# A Helical Minibinder Against a Yeast Borealin-like Protein

Our starting design was a minibinder of 72 residues, two helices joined by a loop, lying along a long helix of its target, the N-terminal-borealin-like protein from Saccharomyces. Every structure and outcome here was predicted by computer, and none has been tested in the laboratory.

The target sequence: MIPALTPEERQKLRSAILHRMQLELETTEKLIENIKEETLKKLNLLQQPDATSAPQSKELIREVLEQEGRRIE

The starting design: SNLVDAAIAWTRRRIRMYTRTFKDLAGIDVDEVDEDKEVEVEPEPPDDVKMERTIRAFRKLKRKLYAIKKSL

Toward one end, the target helix presented a polar, positively charged patch made of R10, Q11, R14 and S15, which the binder met with D29, D47 and D48. Next came a hydrophobic stretch, target I17, L18, M21 and L25, covered by binder residues including Y18, M51, T54 and F58. Beside it, target E24 took a hydrogen bond from binder Y18 and a salt bridge from binder R14. At the far end, the binder's two termini rested against target I35 and T39.

At each step, a variant was compared with the parent, meaning the best design up to that point.

## The loop and the basic patch

The first step was P to N at position 45, in the binder's loop, and predicted affinity was far higher. The proline had made no lasting contact with the target. Asparagine formed a hydrogen bond with target Q11 and lay against target R14, while elsewhere binder D24 gained a backbone hydrogen bond to target R10. An amide offers hydrogen bonds that a proline ring cannot, and removing the ring also frees the backbone, so both may have helped the loop settle. This variant became the parent.

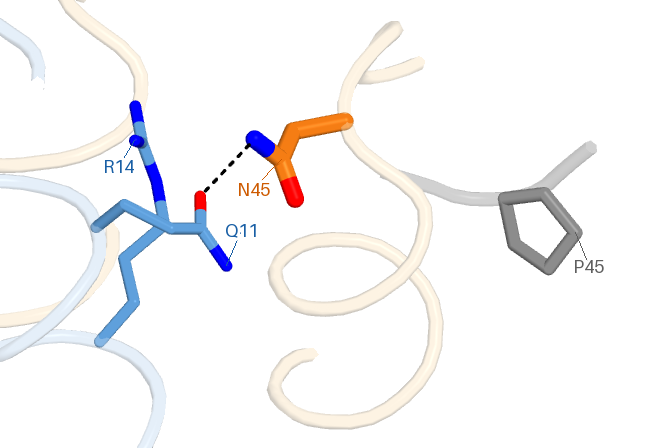
P to N at position 45 beside target Q11 and R14, with the old side chain in gray, the new one in orange and target residues in blue. In every panel, a dashed line is a polar contact in that particular model; the text follows the consensus of the predictions, so the two can differ.

The next step combined R to V at position 13 with N to S at position 45. The predicted effect was negative, and the parent stayed. Binder position 13, in the first helix, had no stable contact with either side chain. Serine only grazed target Q11 and R14, and the backbone hydrogen bonds from binder D24 and L25 to target R10 and R14, respectively, were lost. Serine was probably too short to stand in for asparagine, although the two substitutions were not separated.

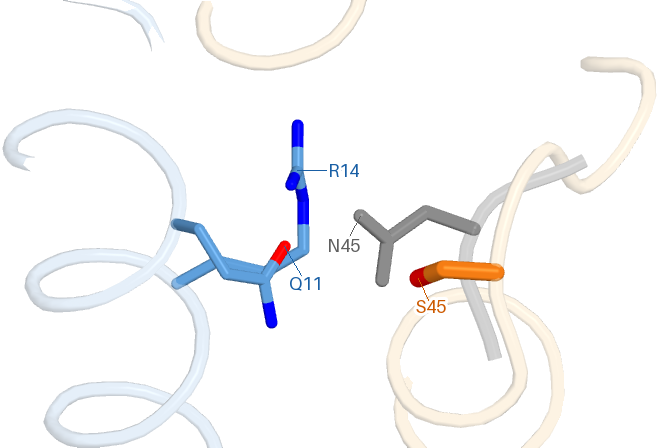
N to S at position 45, with target Q11 and R14.

With A to E at position 26 and D to S at position 48, predicted affinity was about the same. In the first helix, binder E26 formed a salt bridge to target R14, where alanine had made no steady contact. In the second, S48 kept just a hydrogen bond to that arginine in place of the aspartate's salt bridge and packing. Binder D24 also lost its bond to target R10. One salt bridge may have compensated for the other, and neither substitution was kept.

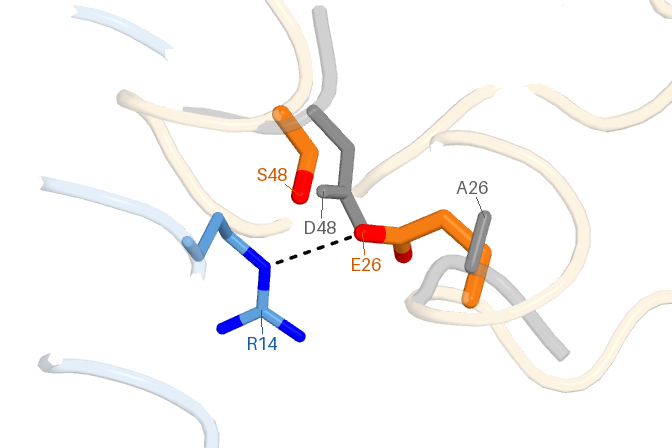
A to E at position 26 and D to S at position 48, around target R14.

## The two termini

Then came L to R at position 3 and L to Q at position 72, a pair predicted to improve binding. Binder L3 had rested on target I35, whereas arginine made a hydrogen bond to target N34 and a salt bridge to E38. At the binder's last residue, packing against target T39 gave way to a hydrogen bond with it. Long polar side chains seemed to suit this partly polar end of the site, though we cannot say which mattered more. Both were carried forward.

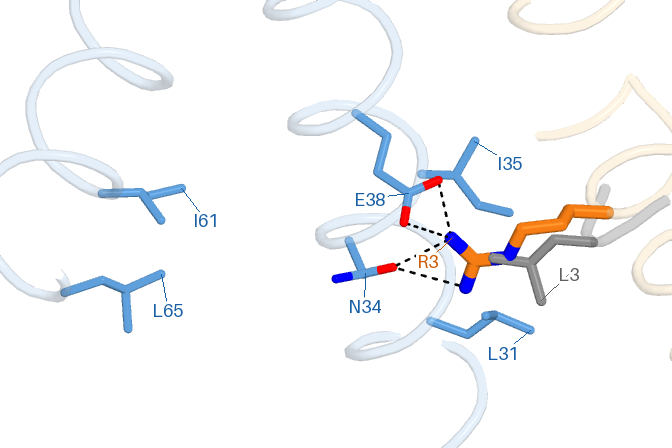
L to R at position 3, with target residues including N34, I35 and E38.

## Around target E24, and the loop

Y to W at position 18, in the first helix, was predicted to be harmless but brought no gain. Tyrosine had lain against target I17, M21 and E24 and hydrogen bonded to E24. Tryptophan did all of that and also reached target R20, while packing elsewhere was gained in some places and lost in others. Both side chains combine an aromatic face with a hydrogen bond donor, which probably made them interchangeable. The parent kept its tyrosine.

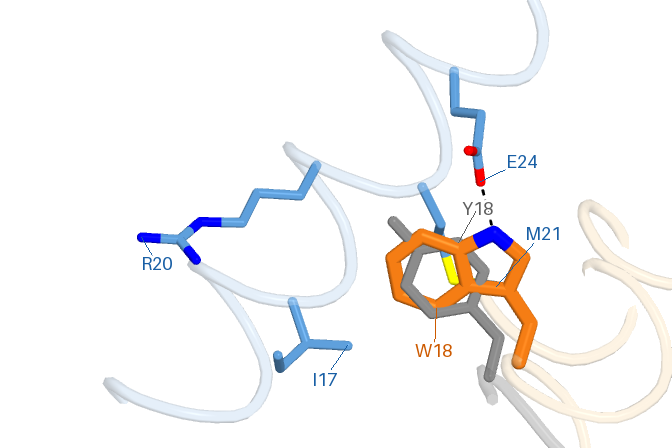
Y to W at position 18, with target I17, R20, M21 and E24.

When Y to Q at position 18 was paired with N to E at position 45, the modelled interface deteriorated severely. The variant could not be placed on the target with any confidence, so there were no new contacts to interpret. It lacked both the ring that had covered target I17 and M21 and the asparagine that had bonded to target Q11. Either loss could have been responsible, and the pair was dropped.

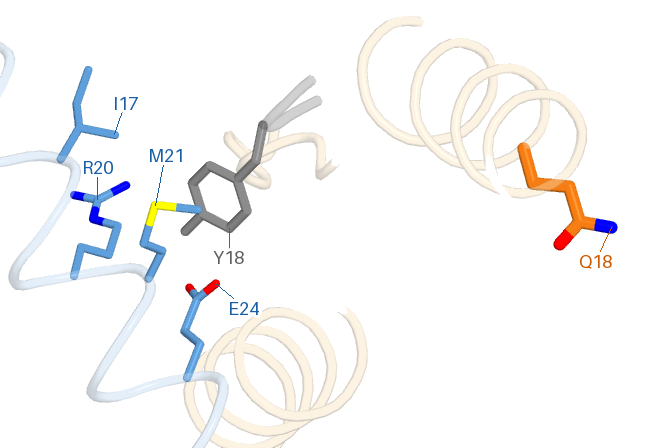
Y to Q at position 18, overlaid on the parent's pose beside target I17, R20, M21 and E24.

R to G at binder position 14, together with N to W at position 45, was predicted to be very harmful. Glycine gave up the salt bridge to target E24, and binder W10 lost its packing on that same glutamate. In the loop, tryptophan leaned on target Q11 and R14 but made no hydrogen bond. Glycine also tends to destabilize helices, so there were several plausible causes. The parent was unchanged.

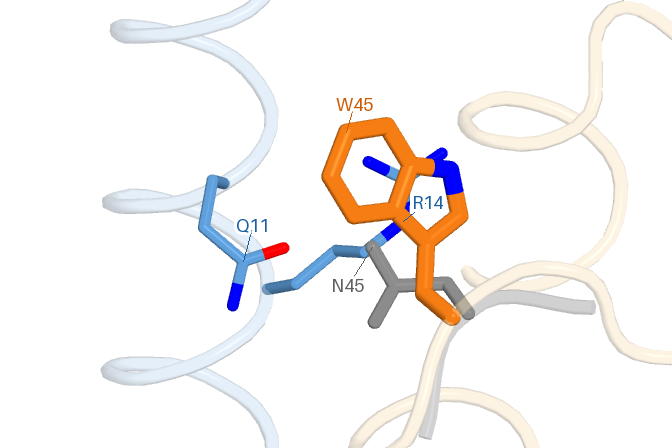
N to W at position 45, with target Q11 and R14.

The following step made a single substitution, N to A at position 45. Predicted affinity was lower. Alanine held neither target Q11 nor R14, and the packing of binder M51 and F58 changed as well. With no second substitution to confuse matters, this supported a role for the asparagine side chain itself, beyond the mere removal of proline. Asparagine, the only residue seen to hydrogen bond to Q11 from this position, was retained.

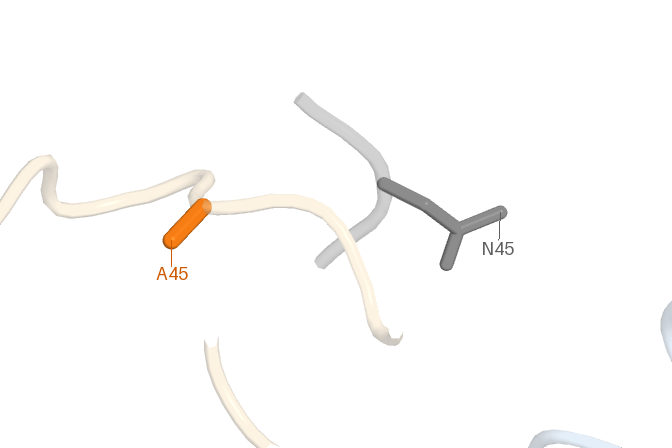
N to A at position 45, with no target residue near enough to be drawn.

## The end of the second helix

For S to L at position 71, the predicted effect was positive. Serine had had no consistent partner, and leucine lightly brushed target T39, L40 and L43. Farther away, binder M51 gained packing on target L18, while binder L25 and F58 lost theirs on target L13 and M21, respectively. Such light contacts did not fully explain the gain. Leucine may have covered a little hydrophobic surface or steadied the end of the helix. It became part of the parent.

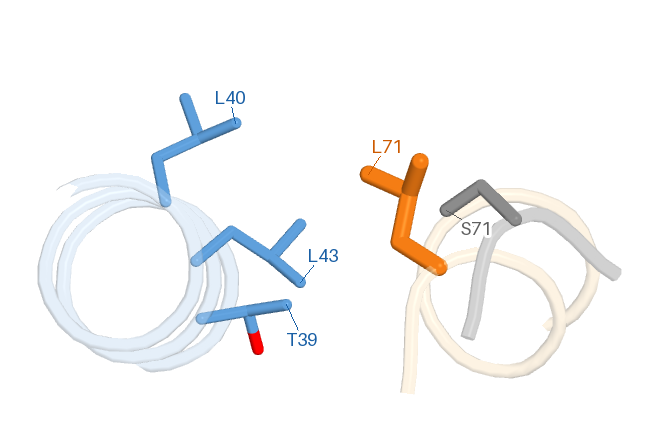
S to L at position 71, with target T39, L40 and L43.

## The hydrophobic stretch and its flanks

F to L at position 58, midway along the second helix, was predicted to impair binding greatly. Phenylalanine had pressed against target E24 and L25, and with leucine no reliable arrangement of the complex emerged. Leucine is hydrophobic too, so the likely lesson was that this site needed the size and flat face of the ring. Phenylalanine stayed.

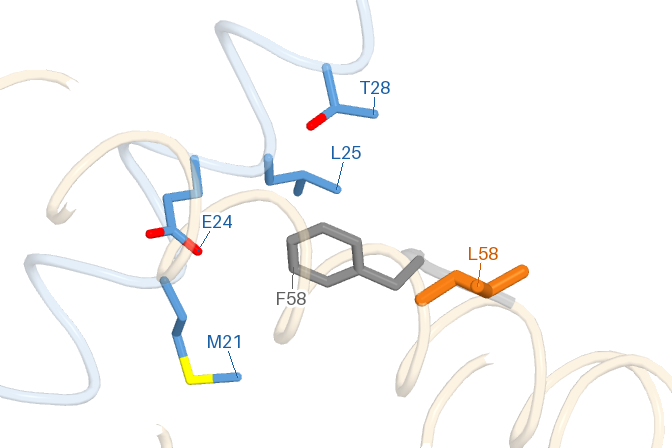
F to L at position 58, overlaid on the parent's pose beside target M21, E24, L25 and T28.

After L to E at binder position 25, late in the first helix, predicted affinity was lower. Leucine had packed against target R14 and made backbone hydrogen bonds to target R10 and R14. Glutamate kept the packing and formed salt bridges with both arginines instead. However, binder N45 and D48 stopped packing on target R14, and binder Y18 came off target I17. The new charge pairs apparently did not make up for the arrangement they disturbed, and leucine was kept.

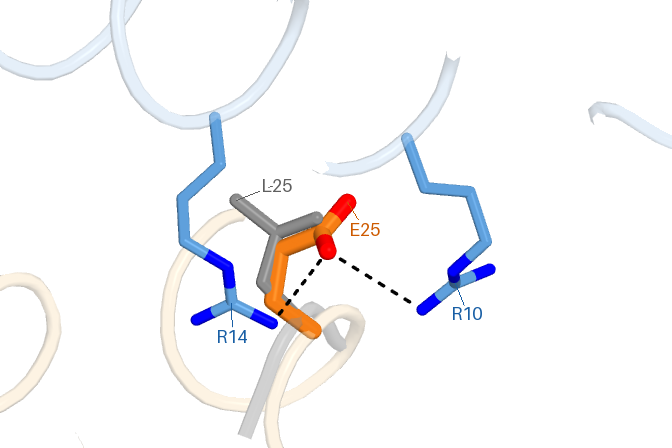
L to E at binder position 25, with target R10 and R14.

Next, Y to S at position 18 came with D to E at position 47, and the predicted effect was strongly negative. Serine touched only target M21, giving up I17 and E24. Glutamate, early in the second helix, preserved the hydrogen bonds to target Q11 and S15 and the contact with L18, but packed on S15 in place of R14. Binder R3, W10 and N45 each lost a contact too. The missing ring looked the likelier cause, although the glutamate could not be cleared. Neither was adopted.

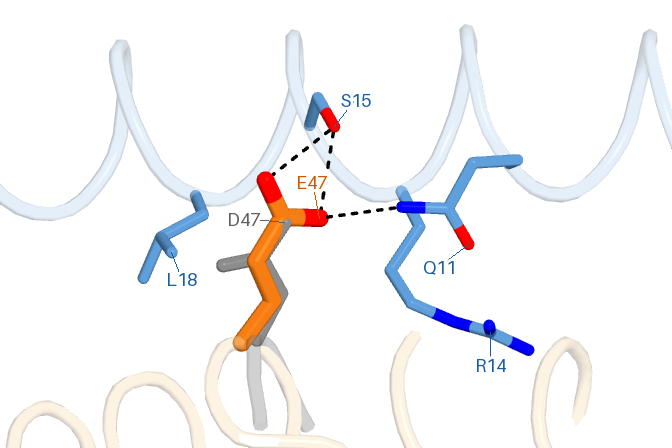
D to E at position 47, with target Q11, R14, S15 and L18.

Two substitutions in the second helix followed, M to F at position 51 and I to D at position 68. Predicted affinity was much lower. Methionine had spanned target I17, L18 and M21, but phenylalanine reached only M21. Isoleucine had sat against target K36 and T39, and aspartate held neither. The binder shifted on the target, and its R3 lost hold of target N34 and I35. A rigid ring may have fitted poorly where a flexible chain had been, or a short acid may have spoiled the packing at position 68. The parent stood.

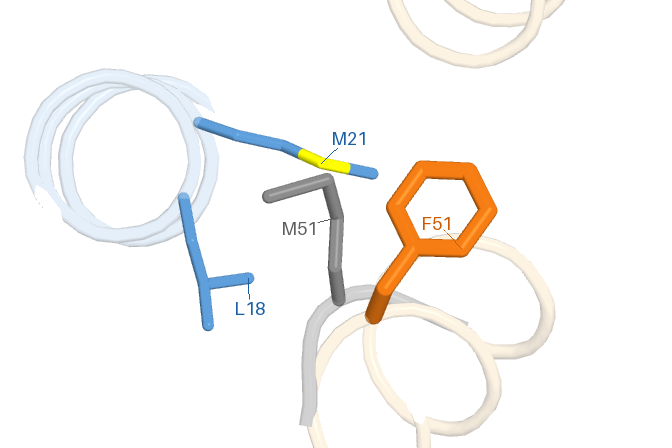
M to F at position 51, with target L18 and M21.

## The edges of the interface

T to W at position 21, with Q to T at position 72, left predicted affinity essentially level. From the first helix, tryptophan kept the threonine's contact with target I17 and added target I2 and L13. At the terminus, the hydrogen bond to target T39 dwindled to a faint touch. A gain and a loss may have cancelled, or both may have mattered little. The pair was not taken forward.

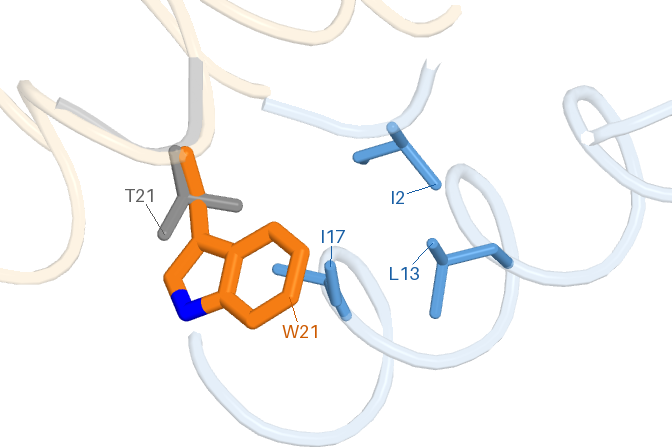
T to W at position 21, with target I2, L13 and I17.

The predicted effect of D to I at position 24, also in the first helix, was neutral. The backbone hydrogen bond to target R10 survived, as such bonds can when a side chain changes, and isoleucine added packing on target I2. As in the previous step, reaching the target's N-terminus brought no evident benefit, and aspartate remained.

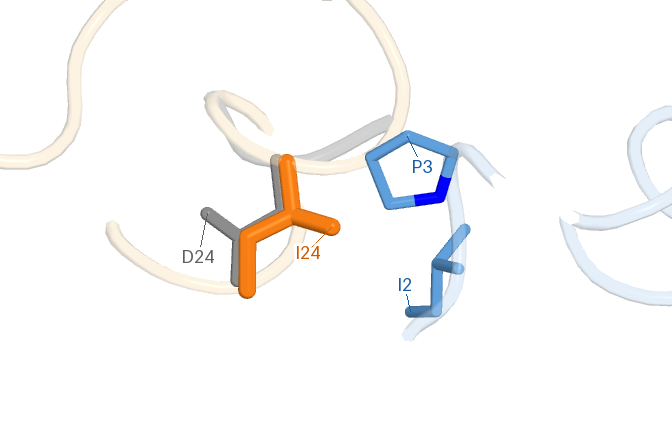
D to I at position 24, with target I2 and P3.

T to V at position 11 made no appreciable difference to predicted binding. These side chains have nearly the same shape, and each only skimmed target T28 from the first helix. The hydroxyl therefore seemed unimportant to the interface. The parent was left as it was.

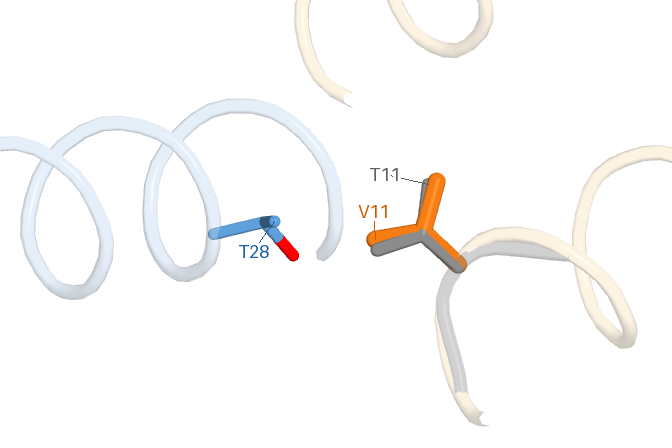
T to V at position 11, with target T28.

With L to F at position 71, the modelled interface was neither better nor worse. Where leucine had made only glancing contacts, phenylalanine settled against target L43, I61 and V64. The contacts did not explain why this fuller packing earned nothing, and leucine stayed.

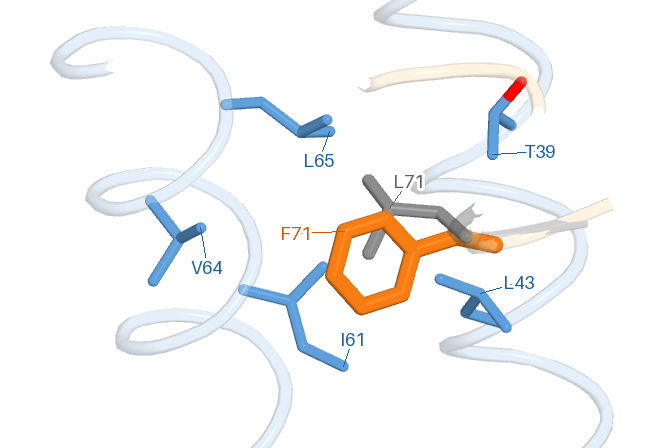
L to F at position 71, with target T39, L43, I61, V64 and L65.

## The interface as a whole

The best design overall carried P to N at position 45, L to R at position 3, L to Q at position 72 and S to L at position 71. Its predicted affinity was far higher than that of the start, and its interface was modelled with confidence.

Its sequence: SNRVDAAIAWTRRRIRMYTRTFKDLAGIDVDEVDEDKEVEVEPENPDDVKMERTIRAFRKLKRKLYAIKKLQ

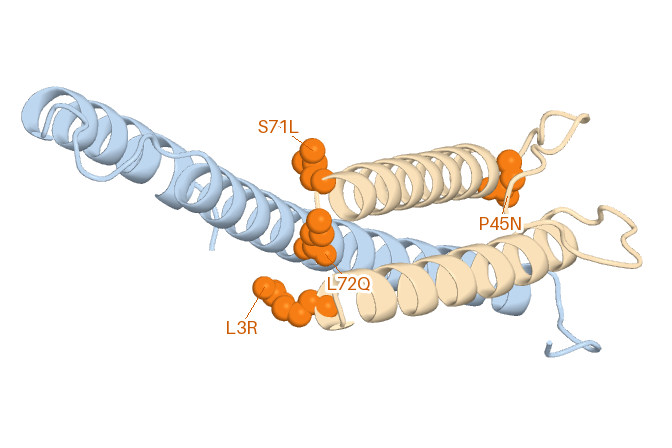
The whole final complex, with the target in pale blue, the binder in pale orange and the side chains that differ from the start as orange spheres.

So what did this target want from a binder? At the centre, the predictions favored aromatic side chains: phenylalanine at binder position 58 against target E24 and L25, and tyrosine or tryptophan at position 18, covering target I17 and M21 while hydrogen bonding to E24. They also favored keeping the binder's flexible M51, hydrophobic I68 and positively charged R14, though each was changed only as part of a pair. Binder W10, T54 and L61 lined the same target helix but were never varied.

At the basic patch, the predictions preferred asparagine at binder position 45, bonded to target Q11, alongside the acidic D47 and the backbone hydrogen bonds of binder positions 24 and 25. At the opposite end, they favored leucine or phenylalanine at position 71, and the polar pair of R3 and Q72.

They argued against replacing the central rings with smaller side chains, putting proline or alanine at position 45, or placing glutamate at binder position 25, however inviting the nearby arginines. Extra bulk at positions 21 and 24 was tolerated, but those added contacts at the edge did not raise predicted affinity.